The target was a hemerythrin-like domain-containing protein from Desulfovibrionaceae.

Target sequence: MDNLWKQEYLLDLDNIDDQHKKFFELTAGIVQLAERIEDSHAIEQIIKAIGGLRVYAFLHFKTEEELLLKYAFPGYLHHTAFHNMYLENMIKLEKEFKIMLKKKHGGEDINVAMVEYLTHMADYVAGWWAEHIVKQDSIYAKYIIEHRKEFGHCE

Starting minibinder: QPFPPMTPEELEKLEELLEELEKEMPPEEAEQLREAIEEAIEDGLSTFEFLEEFLEELLELDPEDREIAVRRFRRNVRAMRRRQRRRRRRRQ

Structure prediction before any mutation:
């Protein structure tokens, strides 16, 4: 099992960094659980983790957007415009997995296809967050750190 | 606190990107995007570099994803304008 989190993803914004780590934990957990796709307990945990990738992202984006507004980040409009795309994509991925579950419960032999699908989902999620963190979040993190002293002293 | 006004060259570049996008979008969506970009420029809600990059990234999206991003951009422009208006009214 791969540790999907990398040290280079740290932004030195503790709350944001903790939230980012959660996505990689959930994603790695899905890949690990997929190895036991025949186990109904593993399937229940996969369903919970997939739902977590969507729900937690919504909460994370809200936290992030409030932070960017607090510091008047000049890239706020650009940065936040794409958040709903991720959420919509996760909704589609979750629905597709639920369709596969119905087929499995109906007696279809689709375990191989389900594992391949979960691997594809994990690659998408890990890739999306890695690129988003490295290419976009790093920009606002640098801005916030550079301006943090000004905000903390002015009330 | 608004960001600095853009140069004529920067405004021309944004116009070129908007015109290119309008060729790829339904007319109503294109008009909505243009209005939101113009509002962001007028009220100094962002900088040239970030607006340029936003429009360039929109060109690379398929139509469904582009619609989602444009809708969110518009909502956030409106929210930022309301926030500026409240600041101008001077609070106790």
């Amino acid at each position: 099992m791969d540790n999907l989190w990398k040290q280079e993803y740290l932004l030195d914004l503790d709350n944001i960094d903790d939230q980012h780590k959660k996505f990689f934990e959930l994603t790695a957990g899905i890949v690990q659980l997929a190895e036991r796709i025949e186990d109904s307990h593993a399937i229940e945990q996969i369903i919970k983790a997939i739902g977590g990738l969507r729900v937690y992202a919504f909460l994370h984006f809200k936290t992030e957007e409030e932070l960017l507004l607090k510091y008047a980040f000049p890239g706020y409009l650009h940065h936040t415009a794409f958040h709903n795309m991720y959420l919509e994509n996760m909704i589609k991925l979750e629905k597709e997995f639920k369709i596969m579950l119905k087929k499995k419960h109906g007696g279809e032999d689709i375990n191989v296809a389900m594992v391949e699908y979960l691997t594809h989902m994990a690659d998408y999620v890990a890739g999306w967050w890695a690129e988003h963190i490295v290419k976009q979040d790093s920009i606002y993190a640098k801005y916030i750190i550079e301006h943090r002293k000004e905000f903390g002293h002015c009330e | 606190q608004p960001f600095p006004p853009m140069t004529p060259e920067e405004l021309e570049k944004l116009e070129e990107l908007l015109e290119e996008l309008e060729k790829e979008m339904p007319p109503e969506e294109a008009e909505q995007l243009r209005e939101a970009i113009e509002e962001a420029i007028e009220d100094g809600l962002s900088t040239f570099e970030f607006l340029e990059e936003f429009l360039e990234e929109l060109l690379e999206l398929d139509p469904e994803d582009r619609e989602i991003a444009v809708r969110r951009f518009r909502r956030n422009v409106r929210a930022m304008r309301r926030r500026q208006r409240r600041r101008r009214r001077r609070r106790q």

Every structure here, and every verdict on whether a swap helped or hurt binding, was computed rather than measured.

## Variant 1: A40V+F50L+R72Y

Basically, A40V+F50L+R72Y pushed predicted binding downward. The binder's smaller Leu50 still lay against the target loop around Pro74 but no longer reached Ile139. Binder Tyr72 hydrogen-bonded to target Glu88, giving up arginine's salt bridge to Glu65 and hydrogen bond to Asn84. Binder position 40 stayed on the fringe, and the starting sequence remained the working design.

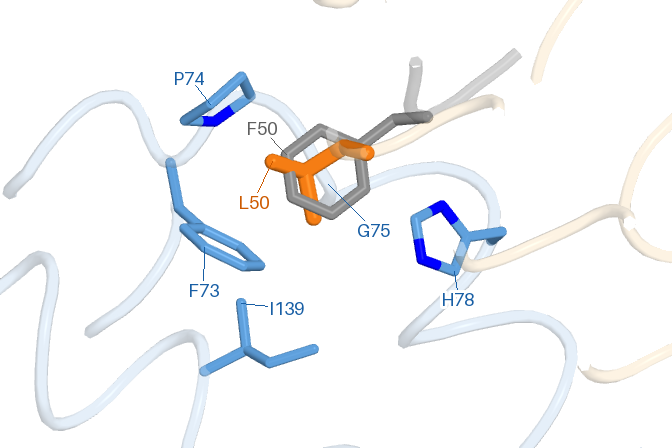
F50L beside target Phe73, Pro74, His78 and Ile139, with the old side chain gray, the new one orange and the target's residues blue. Throughout, dashed lines are the polar contacts of just the one model drawn; the text goes by what most predictions agree on, which may be fewer bonds.

## Variant 2: F54Y+L61F+R72W+M80Q

The call for F54Y+L61F+R72W+M80Q was that predicted binding fell sharply. Binder Trp72 traded the salt bridge with target Glu65 for a hydrogen bond to Glu88, and binder Tyr54 lost touch with target Ala81. The other swaps kept their partners. Added bulk may have strained the fit, but no swap could be singled out.

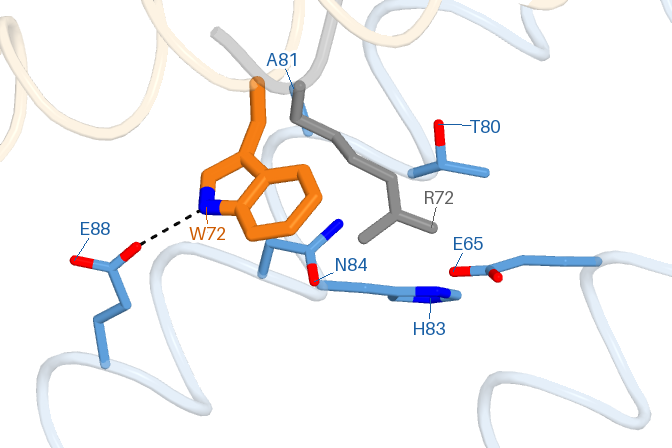
R72W near target Glu65, Ala81, Asn84 and Glu88.

## Variant 3: A40E+S46Q+F73M+R75Q

With A40E+S46Q+F73M+R75Q, the binder was predicted to fall far short of the working design, and it could not be placed reliably. Binder Ser46 had hydrogen-bonded to the backbone of target Pro74, while binder Phe73 had rested on target Leu77. Binder Ala40 had grazed that same leucine, so a charge there may have suited the greasy surface poorly.

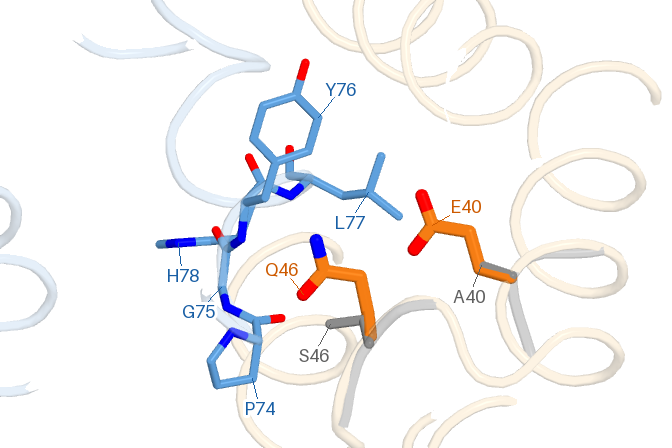
S46Q and A40E laid onto the earlier design's pose, near target Pro74, Tyr76 and Leu77.

## Variant 4: A40E+F50L+V77Q+R83F

Modelled against the target, A40E+F50L+V77Q+R83F showed a large loss in affinity. No trustworthy arrangement emerged, leaving only the old contacts as clues. V77Q made a nonpolar partner of target Leu77 polar, and R83F removed the group that had hydrogen-bonded to the backbone of target Leu69.

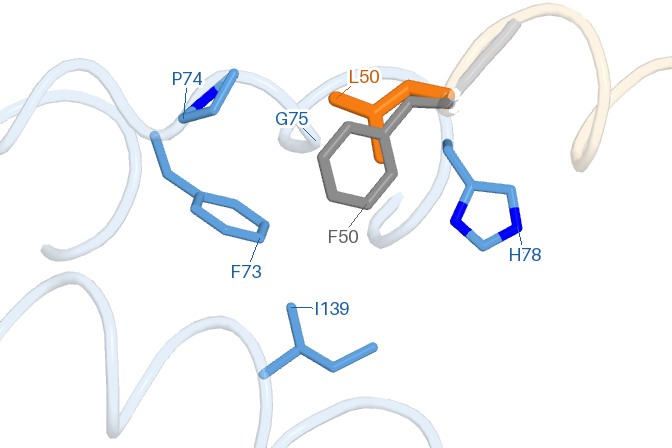
F50L laid onto the earlier design's pose, beside target Phe73, Pro74, His78 and Ile139.

## Variant 5: E57D

E57D pushed predicted binding upward. Binder Glu57 had hydrogen-bonded to target His78 while leaning on both His78 and Phe82. Aspartate, one carbon shorter with the same charge, kept the hydrogen bond and the Phe82 contact. No new contact explained the gain, though a shorter side chain may give up less freedom when held in place. Asp57 joined the working design.

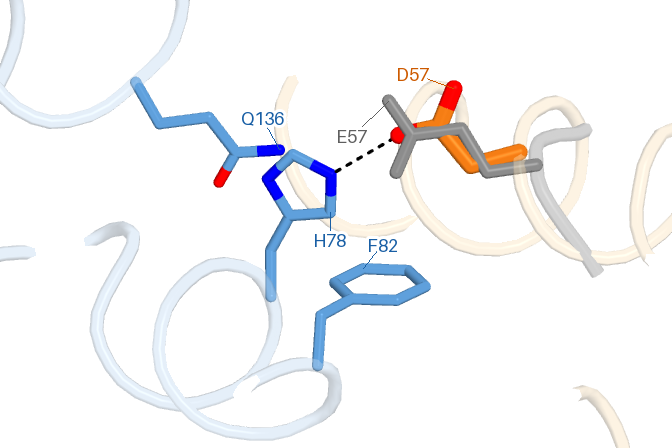
E57D with target His78, Phe82 and Gln136.

## Variant 6: R72A

For R72A, the computed call was flat binding. Binder Ala72 still touched target Ala81 and Asn84, but the salt bridge to Glu65 and the hydrogen bond to Asn84 were gone. Those polar links were apparently dispensable, or were offset by a new hydrogen bond from binder Asp65 to target Asn89. The working design kept its arginine.

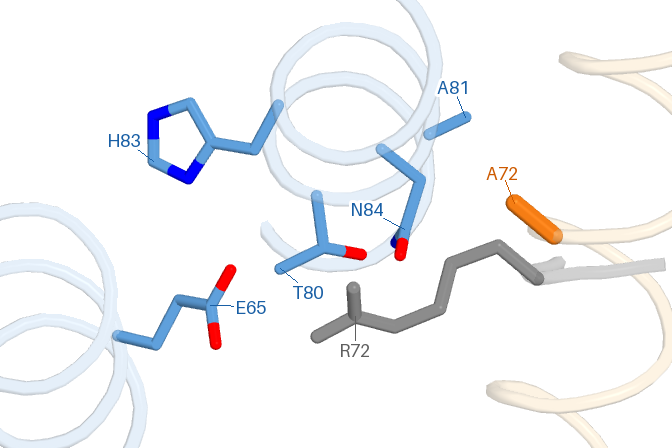
R72A near target Glu65, Ala81 and Asn84.

## Variant 7: F54M+R72F+M80L

The binder carrying F54M+R72F+M80L was predicted to underperform the working design. Its Met54 no longer reached target Phe82, and its Phe72 met only target Asn84, while its Leu80 preserved methionine's contacts. Binder Ala69 also parted from Phe82, so thinner coverage of that target ring may have contributed.

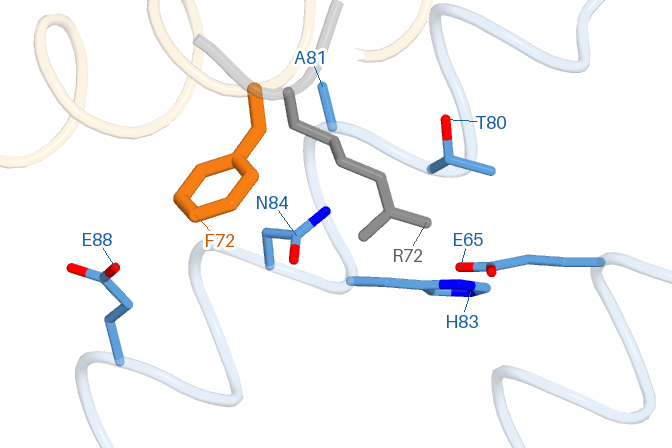
R72F near target Glu65, Ala81, Asn84 and Glu88.

## Variant 8: F73Y

Set against the target, F73Y gave a loss in predicted affinity. The binder's new tyrosine stayed on target Leu77 and also reached Ala81, but binder Ser46 lost its hydrogen bond to the backbone of target Pro74. Perhaps making room for the hydroxyl cost more, in these surroundings, than the extra contact repaid.

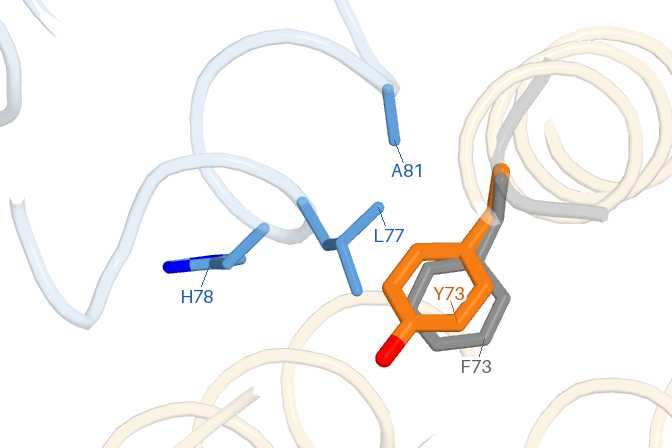
F73Y with target Leu77, His78 and Ala81.

## Variant 9: F54M+A69Y+F73Y

Basically, F54M+A69Y+F73Y moved predicted binding up. Where binder Ala69 had touched only target Phe82, Tyr69 spread across His78, Ala81 and Phe82 and hydrogen-bonded to His78. Binder Met54 kept only His78 of phenylalanine's partners, and binder Tyr73 lay against target Leu77 and Ala81. The binder's loop residues Leu45 and Thr47 also settled onto target Leu77 and Pro74, respectively.

F73Y had hurt alone, and F54M had belonged to a losing set, which suggests that context mattered. Flexible methionine may have left room for the ring at position 69. All three swaps entered the working design.

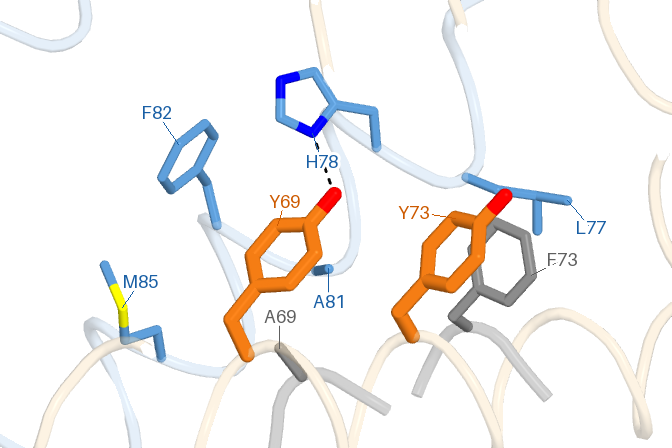
A69Y and F73Y with target Leu77, His78, Ala81, Phe82 and Met85.

## Variant 10: F50A+R72F+M80L

The call on F50A+R72F+M80L was that predicted binding held about level. Binder Ala50 retained only target Pro74, and binder Phe72 lost the salt bridge that arginine by now made with target Glu88. In possible compensation, binder Leu80 and Val77 both picked up target Leu77. The working design stayed as it was.

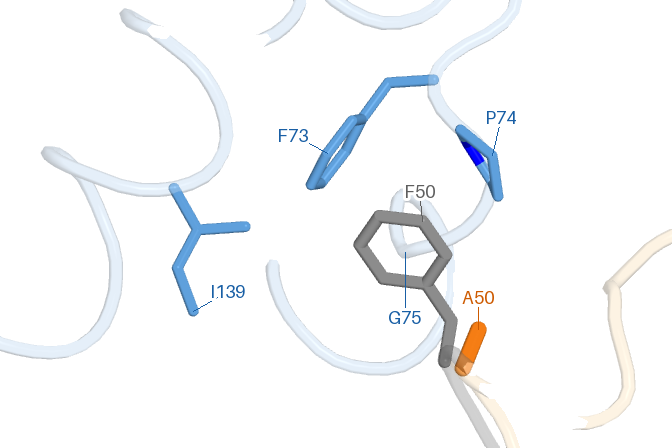
F50A beside target Phe73, Pro74, Gly75 and Ile139.

## Variant 11: L45I+F50Y+D57M+E60L

With L45I+F50Y+D57M+E60L, the modelled binder badly underperformed the working design and found no dependable seat on the target. Methionine could not reproduce the hydrogen bonds that binder Asp57 had been making to target His78 and Gln136. That was a plausible cause, although binder residues touching target Leu77 and Pro74 changed too.

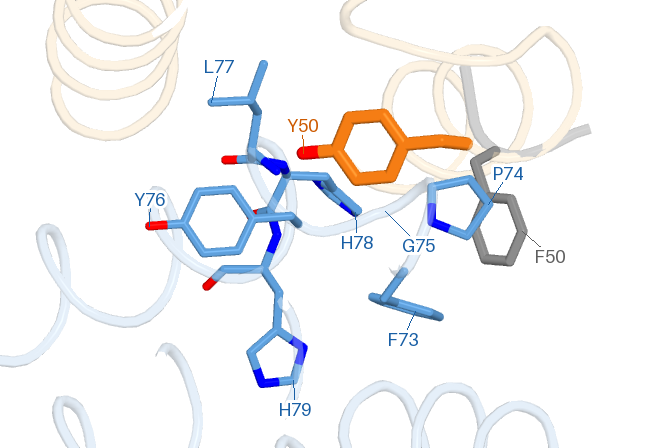
F50Y laid onto the earlier design's pose, along the target stretch from Phe73 to His79.

## Variant 12: F50A

Modelled on its own, F50A brought essentially no change in affinity. Removing the binder's ring gave up target Phe73, Gly75 and Ile139 and left Pro74, while binder Glu64 regained a salt bridge to target Lys92. Despite its broad footprint, the ring seemed to add little overall. The swap was not adopted here.

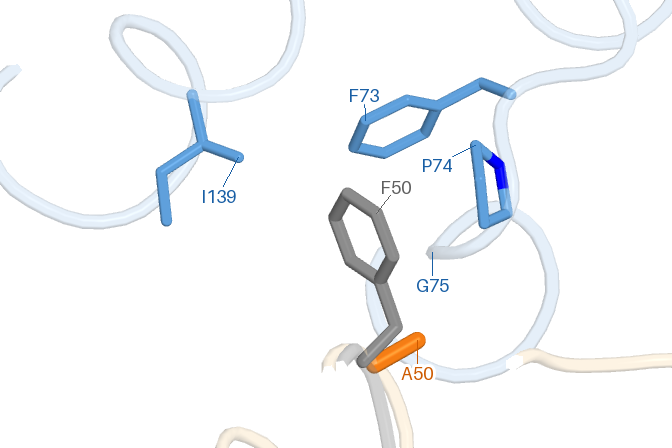
F50A with the target's Phe73, Pro74, Gly75 and Ile139.

## Variant 13: R71H

R71H sent predicted binding downward. Binder Arg71 had formed a salt bridge with target Glu88, whereas histidine, shorter and mostly uncharged, made no lasting contact. Nothing else shifted at the interface, so the lost charge pair was the likely reason.

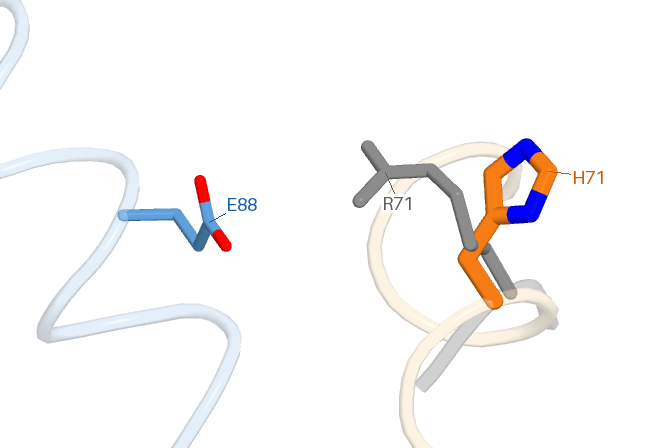
R71H with target Glu88.

## Variant 14: M54L+E60D+R83V

For M54L+E60D+R83V, the computed verdict was a steep drop in binding. The binder sat differently, with its Val83 against target Leu69 and Ala72 and its Leu54 lacking methionine's contact with target His78. Binder position 60 had no stable partner before or after. Because the whole arrangement moved, the cause remained unclear.

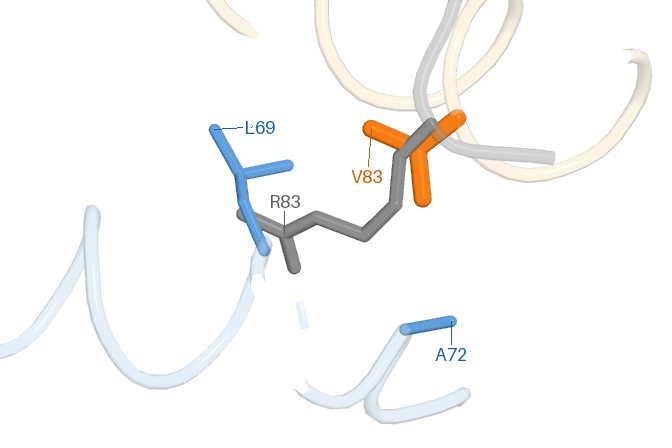
R83V near target Leu69 and Ala72, with the old binder laid onto the new pose.

## Variant 15: F50A+E53K+I68A+R72F

The binder carrying F50A+E53K+I68A+R72F was predicted to outperform the working design. Its Phe72 gave up arginine's salt bridge but lay across target Ala81, Asn84, Met85 and Glu88, while its Ala68 largely withdrew from Met85 and Glu88. With isoleucine at 68, Phe72 had reached only Asn84, so trimming this neighbour one helical turn away may have let the ring settle.

Binder Lys53 also covered target Ile139, which F50A had vacated. No swap could take sole credit, and all four were carried into the working design.

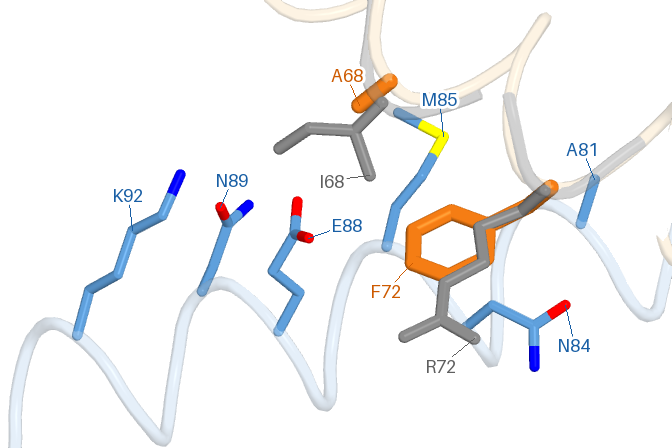
R72F and I68A with target Ala81, Asn84, Met85 and Glu88.

## Variant 16: K53Q+M54F+D57K+Y69H

Against the target, K53Q+M54F+D57K+Y69H gave a large loss in predicted affinity, with no convincing placement. Binder Met54, Asp57 and Tyr69 had all touched target His78, the latter two through hydrogen bonds as well. Reversing a charge while reshaping its neighbours probably dismantled that cluster.

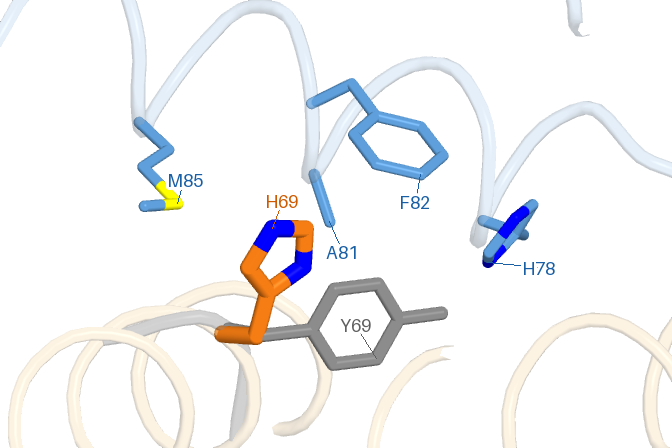
Y69H with target His78, Ala81, Phe82 and Met85.

## Variant 17: T47W+D57T+L61F+D65E

T47W+D57T+L61F+D65E drove predicted binding far down and left the binder's position uncertain. Larger side chains replaced those resting on target Pro74, Phe82 and Met85, while neutral threonine replaced the aspartate bonded to target His78 and Gln136. Crowding, lost hydrogen bonds or both could have been responsible.

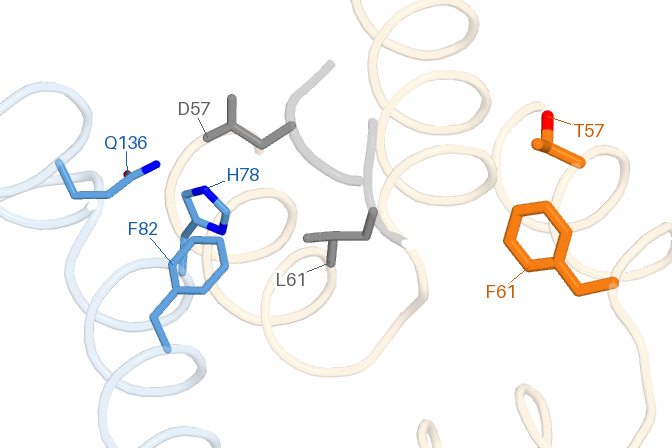
D57T and L61F laid onto the earlier design's pose, near target His78, Phe82 and Gln136.

## What the target wants

Variant 15 was the best overall, with predicted binding far better than at the start. It carried F50A+E53K+F54M+E57D+I68A+A69Y+R72F+F73Y, and its interface was modelled with confidence.

Final sequence: QPFPPMTPEELEKLEELLEELEKEMPPEEAEQLREAIEEAIEDGLSTFEALEKMLEDLLELDPEDREAYVRFYRRNVRAMRRRQRRRRRRRQ

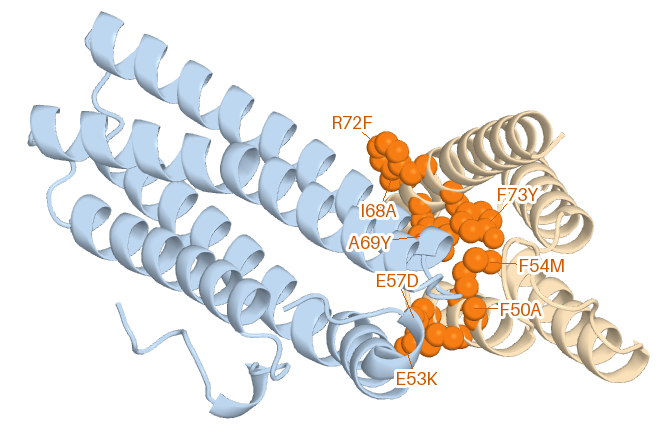
The whole final complex, with the target pale blue, the binder pale orange and side chains that differ from the start as orange spheres.

The predictions favored a binder that covered the target helix from Leu77 to Glu88. Around target His78, they preferred a short acid at binder position 57 and a hydrogen-bonding tyrosine at 69, accompanied by flexible methionine at 54 and tyrosine at 73. Farther along, they favored phenylalanine at 72 beside a small residue at 68, with arginine at 71 to pair with target Glu88. At binder position 50, facing target Pro74, alanine was enough.

The clearest swaps to avoid were R71H and F73Y on its own. The predictions also went strongly against every variant that replaced binder Asp57 or put glutamate at position 40, although those changes always came with other swaps.